# Shaping a minibinder against an archaeal Roc domain-containing protein

The starting design is a 71-residue, three-helix minibinder: MSEEDKARKELYRVARRVVRLIVEEFESLSDEEAKEKVKEYMKRLQEIFDSGLPIEEMLELAKEIEKELQQ

Its target is an archaeal Roc domain-containing protein, or possibly one domain of it: MNKKNKFFKIVIAGDGGVGKTSFLNRLIHDNFDENSELTKGVDFFSKTRMINGNEYNFILWDFAGQHQFKQLLNDFFDGSIAAYILFDLTRFNTLENIESWIKQLNDCGKMFTFILGTKSDIIDLSDCKMFDDHISDIRMKNNNIIDYLKISSKTGYNVKKAFDILLKKIS

Modelled complex:
């Protein structure tokens, strides 16, 4: 018997200003069964998908990346099945912090992890070799990183793809 | 809108308020006291979502957490 009321917790991580809330708003906006209020501040988003007649309910946590909230992350991330770790393609220092985010999330229990480079609409993607090489090194060290995608929440580029890859892994 | 859809919408609203209240409590207490209360309430909220219960029952349990945090 399928379980219609199972909820899957997903973490959205990354430094302040990398576009976590924008990613979530784009992802939720594409959901035609969206009938809930959008969460503001400490953001708690939901998305429901129907896959092969089964209803999958996702809880997406957009917890602030500021230092004082990092102390809470383990308590909020327990039981998560996946994480999206965002960095800003226009600000290299946000990439440098990715390994710290990965370590903190892995300490909560390994989960399917995606690295998303945001704001792809304002850079030349052919000029991303330094980012790509750095991420490749990170992925060699972390076998739970299942994809790296460049995204734009402004245009929608690869936002749906990032979520569809997860859906394929868990269905 | 179905009865289940109405309950689901309300559950998300209540859960959002619960998370906000938990974060506010952390900011007002010492790190160790706040950490213990955060763990307790987050565990209860997570157990609700992991429960597989009917949405209306999940909502009732989430409202119980909200009431405790508001007292």
């Amino acid at each position: 018997m399928n379980k219609k009321n199972k909820f899957f917790k997903i973490v959205i991580a990354g430094d302040g200003g990398v576009g976590k809330t924008s990613f979530l708003n784009r992802l939720i906006h594409d959901n035609f069964d969206e009938n809930s209020e959008l969460t503001k501040g400490v953001d708690f988003f939901s998305k429901t998908r129907m896959i092969n007649g089964n209803e999958y309910n996702f809880i997406l946590w957009d917890f602030a990346g500021q230092h004082q909230f990092k102390q809470l992350l383990n308590d909020f991330f327990d039981g998560s099945i996946a994480a999206y770790i965002l960095f800003d393609l226009t600000r290299f220092n946000t990439l440098e912090n990715i390994e710290s985010w990965i370590k903190q999330l892995n300490d909560c229990g390994k989960m399917f992890t995606f690295i998303l480079g945001t704001k792809s609409d304002i850079i030349d993607l052919s000029d991303c070799k330094m980012f790509d090489d750095h991420i490749s090194d990170i992925r060699m060290k972390n076998n739970n990183i299942i994809d790296y995608l460049k995204i734009s929440s402004k245009t929608g580029y690869n936002v749906k793809k990032a979520f569809d890859i997860l859906l394929k892994k868990i269905s | 809108m179905s009865e289940e859809d109405k309950a689901r919408k309300e559950l998300y609203r209540v859960a959002r308020r619960v998370v906000r209240l938990i974060v506010e409590e952390f900011e007002s207490l010492s790190d160790e006291e706040a950490k213990e209360k955060v763990k307790e309430y987050m565990k209860r909220l997570q157990e609700i979502f992991d429960s597989g219960l009917p949405i209306e029952e999940m909502l009732e349990l989430a409202k119980e957490i909200e009431k405790e945090l508001q007292q």

All structures and binding effects described here are computed; none is measured.

Binder helix 1 lays Tyr12, Ala15 and Arg16 against Phe44 on a target strand, and Val19 against target Val42 and Trp61. Helix 2 meets the target's helical Leu72, Asp75 and Phe76, while helix 3 rests on its loop residues Asn5 and Phe7. Each step applies several swaps to the baseline, the best binder so far, so no outcome isolates a single swap.

## Step 1: Val19→Glu/Phe49→Leu

The binder with Val19→Glu/Phe49→Leu is predicted to underperform the baseline by far. No reliable placement emerges. Glutamate probably pays a penalty for burying its charge where valine meets target Val42 and Trp61, and leucine offers less surface to target Phe7, Phe44 and Ile59.

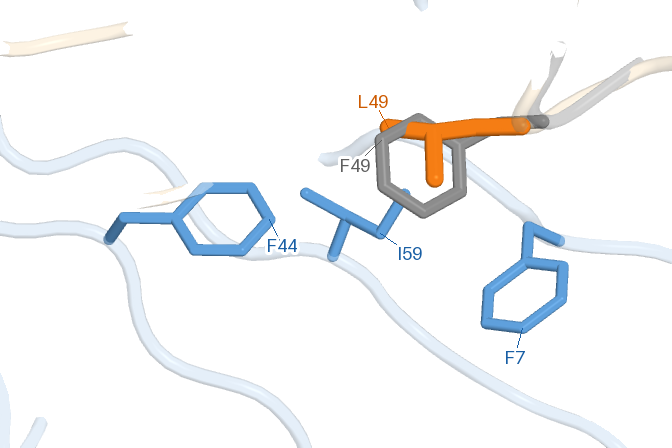
Phe49→Leu overlaid on the earlier pose near target Phe7, Phe44 and Ile59, with the old side chain gray, the new orange and the target blue. These views use one predicted model apiece and draw its polar contacts as dashes; a bond that most other predictions lack is treated as absent in the text.

## Step 2: Arg8→Trp/Phe49→Leu/Asp50→Tyr

Introduced into this binder, Arg8→Trp/Phe49→Leu/Asp50→Tyr impairs predicted binding. The arrangement is uncertain, but tryptophan cannot keep Arg8's salt bridge to target Glu55, and the Phe49 ring is again missing. Tyrosine replaces an aspartate that only grazes target Phe7.

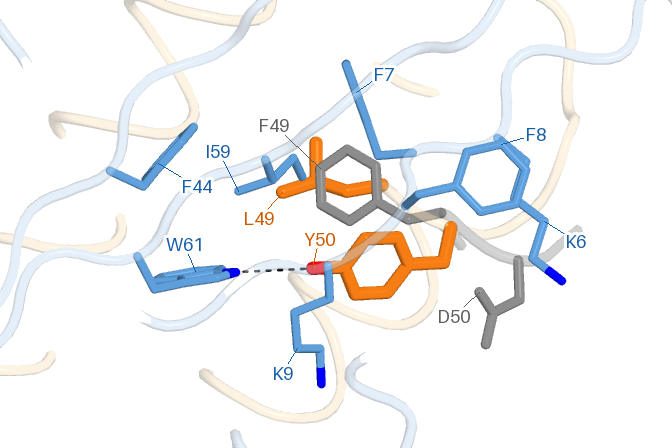
Asp50→Tyr/Phe49→Leu near target Lys6, Phe7, Lys9, Phe44 and Ile59.

## Step 3: Glu4→Ile/Ala15→Glu/Lys35→Thr

For the Glu4→Ile/Ala15→Glu/Lys35→Thr variant, the prediction is this: it binds far worse. It cannot be placed with confidence. Binder Glu4 and Lys35 have little or no target contact, so suspicion falls on position 15, where a long, charged side chain replaces a methyl group lying against target Phe44.

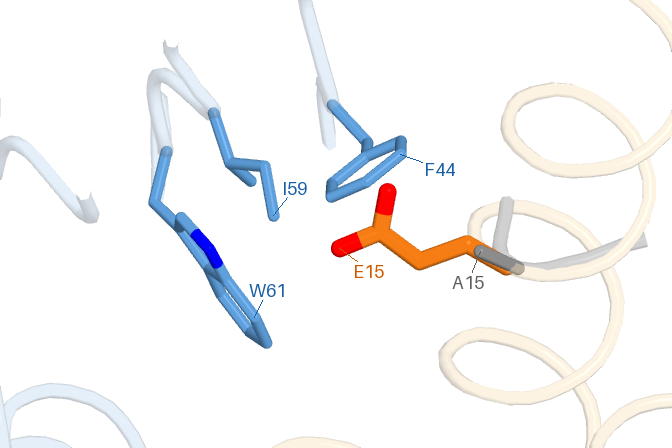
Ala15→Glu overlaid on the earlier pose near target Phe44, Ile59 and Trp61.

## Step 4: Lys39→Arg/Gln46→Leu/Pro54→Glu

The binder with Lys39→Arg/Gln46→Leu/Pro54→Glu is predicted to outbind the baseline by far. Where lysine simply rests against target Asp75, Arg39 forms a salt bridge, also contacting target Leu72 and hydrogen-bonding to the Gln71 backbone. Leu46 trades glutamine's hydrogen bond to target Lys9 for contact with Trp61, Asp75 and Phe76, plausibly because those rings suit a nonpolar partner. Binder position 54 stays peripheral. All three swaps are carried forward.

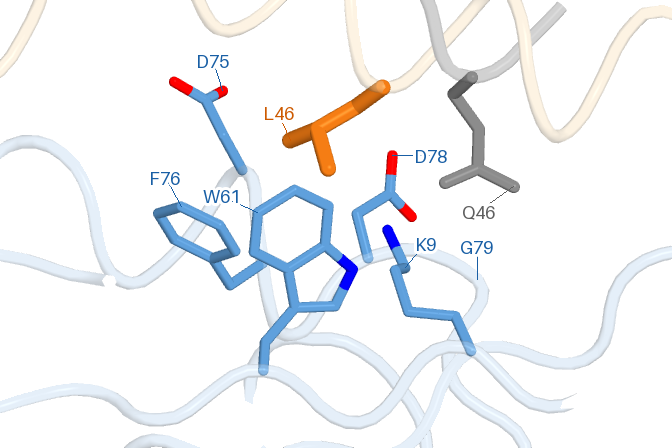
Gln46→Leu near target Lys9, Trp61, Asp75 and Phe76.

## Step 5: Phe26→His/Met42→Gln/Glu54→Asp

In the new baseline, Phe26→His/Met42→Gln/Glu54→Asp severely impairs predicted binding. The variant's position is unresolved. In the baseline, Phe26 lies against target Gln68, Phe69, Gln71 and Leu72, and Met42 against Phe76. More polar replacements probably suit the nonpolar members of this patch poorly.

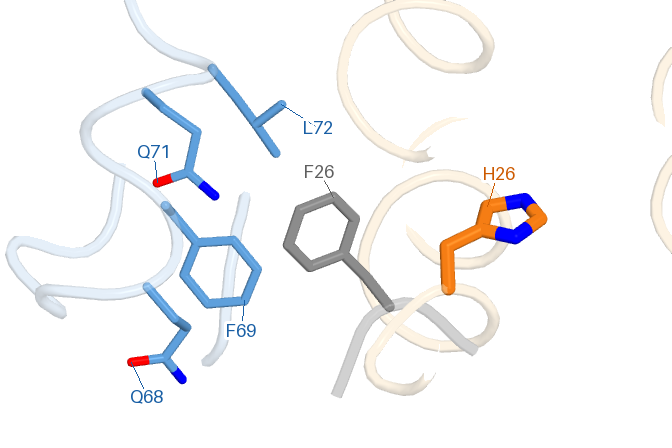
Phe26→His near target Gln68, Phe69, Gln71 and Leu72.

## Step 6: Val19→Ala/Tyr41→Leu/Lys43→Arg

Consider the Val19→Ala/Tyr41→Leu/Lys43→Arg variant: it is expected to bind better. Arg43 forms a salt bridge with target Asp75, which lysine only brushes. Ala19 keeps target Trp61 but releases Val42 and Phe44. Its smaller size may let helix 1 resettle, since binder Tyr12 gains a hydrogen bond to target Ser46, and binder Arg20 a salt bridge to Asp43. Leu41 makes no lasting target contact. All three swaps join the baseline.

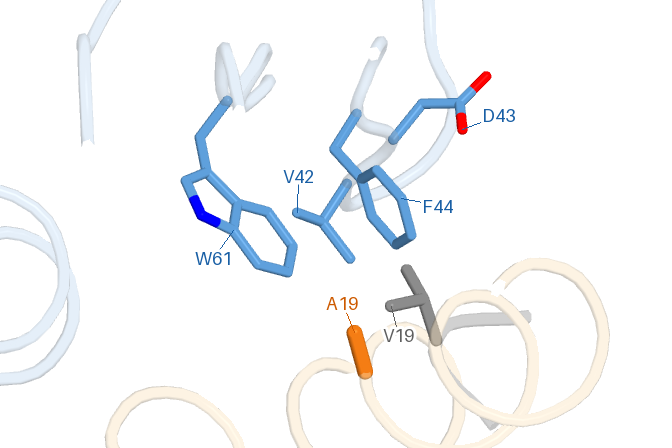
Val19→Ala near target Val42, Asp43, Phe44 and Trp61.

## Step 7: Arg8→His/Phe49→Tyr/Gly52→Lys

The binder with Arg8→His/Phe49→Tyr/Gly52→Lys falls far below the baseline in predicted binding. With no dependable complex, the reasons are tentative: tyrosine's hydroxyl may fit poorly against target Phe7 and Ile59, and Lys52 brings positive charge near target Lys3, Lys4 and Lys6.

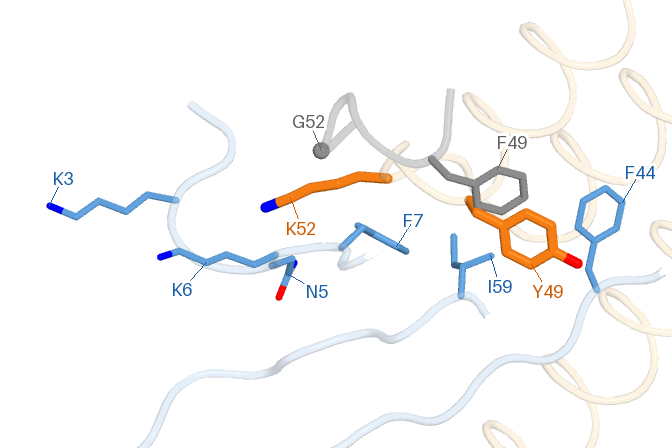
Phe49→Tyr/Gly52→Lys near target Lys3, Lys6, Phe7 and Ile59.

## Step 8: Arg8→Asn/Glu27→Leu/Leu53→Ala

Introducing Arg8→Asn/Glu27→Leu/Leu53→Ala greatly weakens computed binding. The variant has no trustworthy placement. In the baseline, Glu27 rests on target Phe69 and Leu53 makes a backbone hydrogen bond to target Asn5. Both replacements could in principle do the same, so these contacts do not explain the loss.

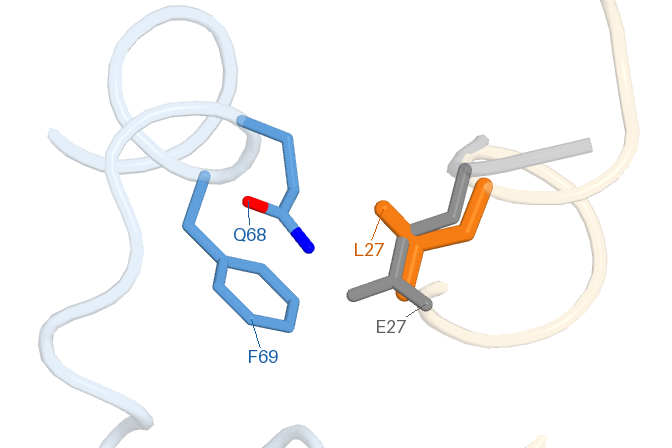
Glu27→Leu near target Gln68 and Phe69.

## Step 9: Glu32→Ile/Arg39→Ser/Leu46→Met

Take the Glu32→Ile/Arg39→Ser/Leu46→Met variant: it is predicted to bind far worse. Short, neutral Ser39 hydrogen-bonds to target Asp75 but loses arginine's salt bridge and its hold on Gln71, a likely cost. Met46 keeps target Trp61 and Phe76 while exchanging Asp75 for Lys9. Binder Tyr12 also loses its hydrogen bond to target Ser46.

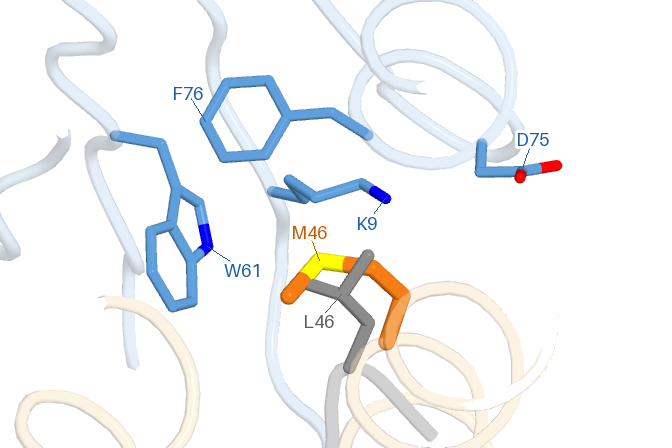
Leu46→Met near target Lys9, Trp61, Asp75 and Phe76.

## Step 10: Met42→Leu/Asp50→Glu

The binder with Met42→Leu/Asp50→Glu is expected to outbind the baseline. Leu42 retains target Leu72 and Phe76 and adds Asp75, suggesting that a branched side chain fits this helix more snugly. Glu50, one methylene longer than aspartate, moves its salt bridge from target Lys6 to Lys9. Both swaps are kept.

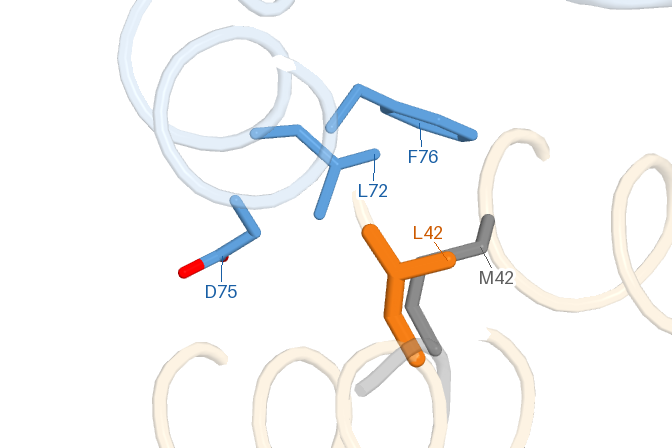
Met42→Leu near target Leu72, Asp75 and Phe76.

## Step 11: Tyr12→Trp/Phe49→Leu/Glu54→Lys

Placed in this binder, Tyr12→Trp/Phe49→Leu/Glu54→Lys sharply impairs modelled binding. Trp12 reaches target Ile59 but, lacking a hydroxyl, loses the hydrogen bond to Ser46. Leu49 shifts to target Trp61, giving up Phe7 and Ile59 along with the backbone hydrogen bond to Phe7. Either loss could outweigh the new contacts.

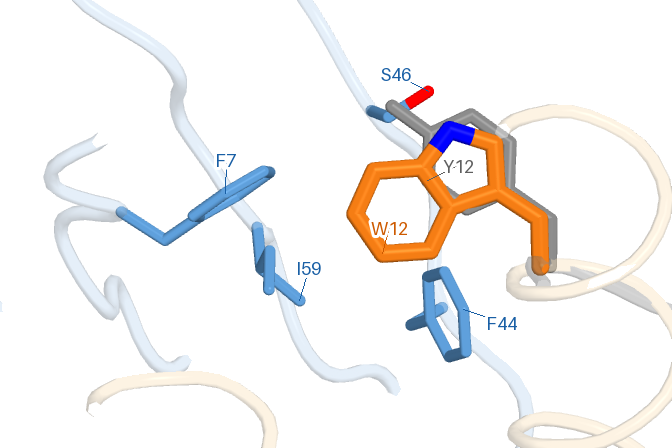
Tyr12→Trp near target Phe7, Phe44, Ser46 and Ile59.

## Step 12: Arg20→Lys/Phe26→Asp/Glu27→Tyr

For the Arg20→Lys/Phe26→Asp/Glu27→Tyr variant, the prediction is far weaker binding. Lys20 preserves the salt bridge to target Asp43, but Asp26 and Tyr27 both disengage. The likely cost is losing Phe26's cover over target Phe69 and Leu72, together with Glu27's hydrogen bond to target Gln68.

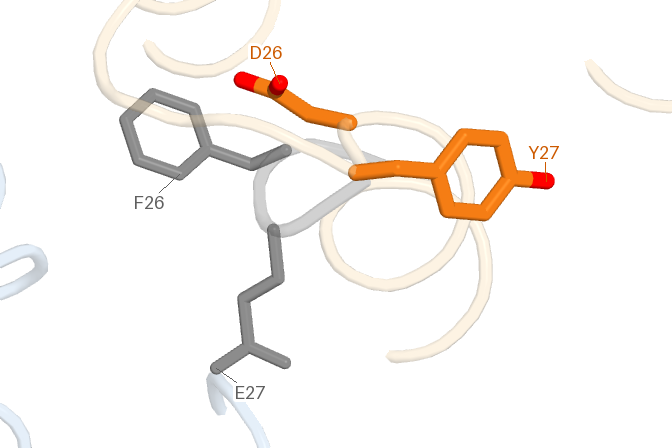
Glu27→Tyr/Phe26→Asp, with the old binder overlaid on the new pose and no target residue near enough to draw.

## Step 13: Phe26→His/Glu27→Tyr/Glu50→Thr

The binder with Phe26→His/Glu27→Tyr/Glu50→Thr is predicted to underperform the baseline. His26 meets target Gln71 and Leu72 but leaves Phe69, and Tyr27 touches target Gln68 without a hydrogen bond. Neutral Thr50 loses the salt bridge to target Lys9. A new bridge from binder Glu4 to target Lys4 apparently does not compensate.

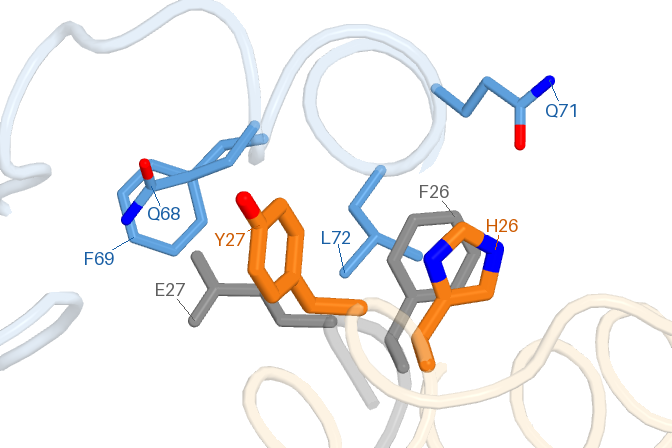
Phe26→His/Glu27→Tyr near target Gln68, Phe69, Gln71 and Leu72.

## Step 14: Glu32→Lys/Met58→Phe

Introduced here, Glu32→Lys/Met58→Phe strongly impairs predicted binding. Flexible Met58 lies against target Asn5 and Phe7, whereas Phe58 finds no steady contact, perhaps because its rigid ring cannot follow that surface. Binder Leu53 and Glu27 also lose their hydrogen bonds to target Asn5 and Gln68, respectively. Position 32 gives up only a glancing contact with target Gln71.

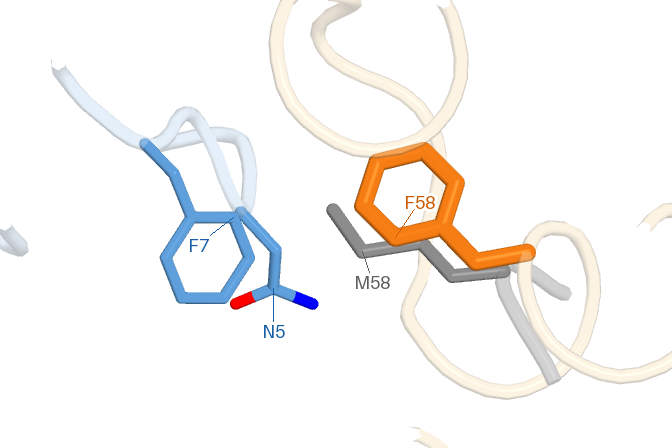
Met58→Phe near target Asn5 and Phe7.

## Step 15: Arg8→Gln/Leu42→Lys/Glu50→Gln

Consider the Arg8→Gln/Leu42→Lys/Glu50→Gln variant: it is expected to bind far worse. Its placement is uncertain. Lys42 would put a charge against nonpolar target Leu72 and Phe76, probably a poor trade even with Asp75 nearby, and Gln50 cannot form a salt bridge with target Lys9.

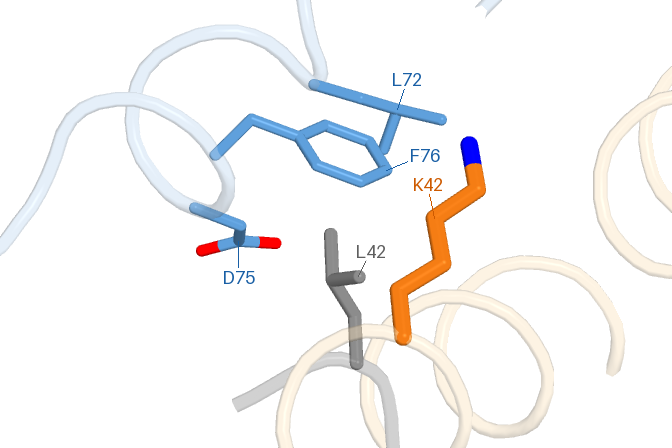
Leu42→Lys near target Leu72, Asp75 and Phe76.

## Step 16: Arg39→Lys/Leu42→Met/Met58→Leu

The binder with Arg39→Lys/Leu42→Met/Met58→Leu trails the baseline by far in computed binding. Lys39 hydrogen-bonds to the target's Gln71 backbone but lacks the Asp75 salt bridge. Met42 retains only target Phe76, and the shorter Leu58 hardly reaches target Asn5 and Phe7. Each swap is conservative, yet their losses may add up.

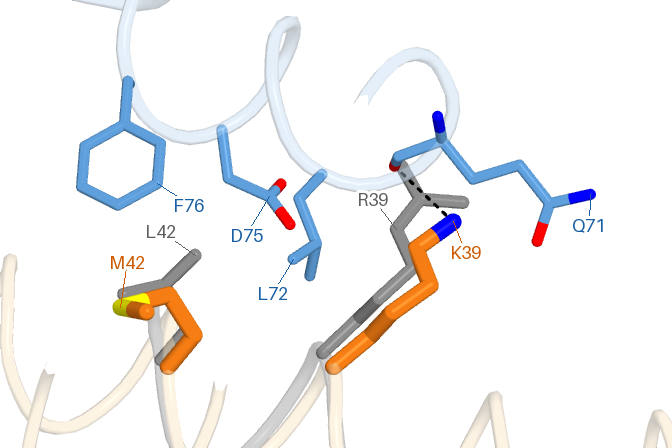
Arg39→Lys/Leu42→Met near target Gln71, Leu72, Asp75 and Phe76.

## Step 17: Arg39→Lys/Leu42→Phe/Glu50→Asp

In this binder, Arg39→Lys/Leu42→Phe/Glu50→Asp greatly reduces predicted binding. Lys39 again loses the bridge to target Asp75, and Asp50 pairs with target Lys6 instead of Lys9. Phe42 additionally reaches target Phe63, but its bulk may displace helix 1, where binder Val23 leaves target Leu72 and binder Phe26 leaves Phe69.

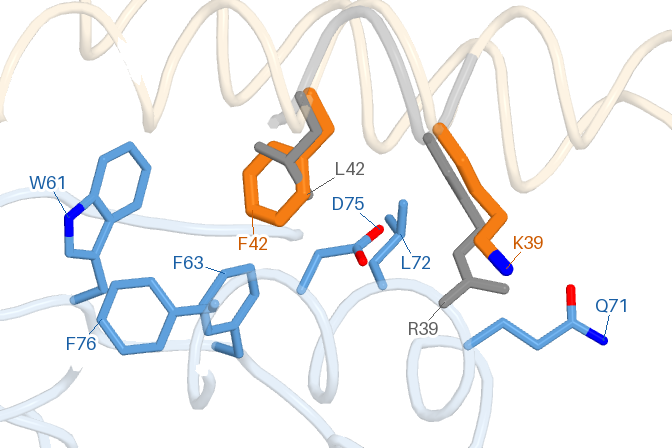
Leu42→Phe/Arg39→Lys near target Phe63, Gln71, Leu72, Asp75 and Phe76.

## What this target wants from a binder

The best design combines the swaps of steps 4, 6 and 10 and is predicted to bind far better than the start, through a confidently modelled interface: MSEEDKARKELYRVARRVARLIVEEFESLSDEEAKEKVRELLRRLLEIFESGLEIEEMLELAKEIEKELQQ

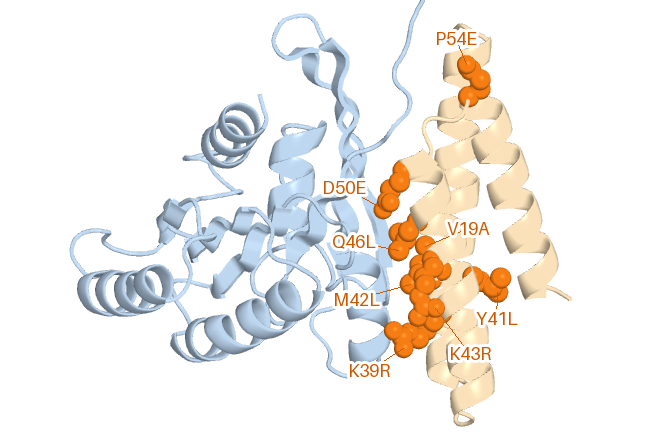
The final complex, with the target pale blue, the binder pale orange and side chains that differ from the start as orange spheres.

The predictions favor a nonpolar center matched in size to the target. Small binder Ala15 and Ala19 sit over target Phe44 and Trp61, while Leu42 and Leu46 together cover target Leu72, Phe76 and Trp61. Phenylalanines flank this center, Phe26 against target Phe69 and Leu72, and Phe49 against target Phe7 and Ile59. Flexible Met58 follows the target loop at Asn5 and Phe7.

Around the center, the predictions favor polar side chains long enough to reach a partner: binder Arg39 and Arg43 for target Asp75, Arg16 and Arg20 for target Asp43, Glu50 for target Lys9, Glu27 for target Gln68, and Tyr12 for target Ser46.

They disfavor charge at binder positions 15, 19, 26 and 42, replacing either flanking phenylalanine, shortening Arg39, and putting a ring at 42 or 58. Because the swaps always come in groups, each of these preferences remains an inference.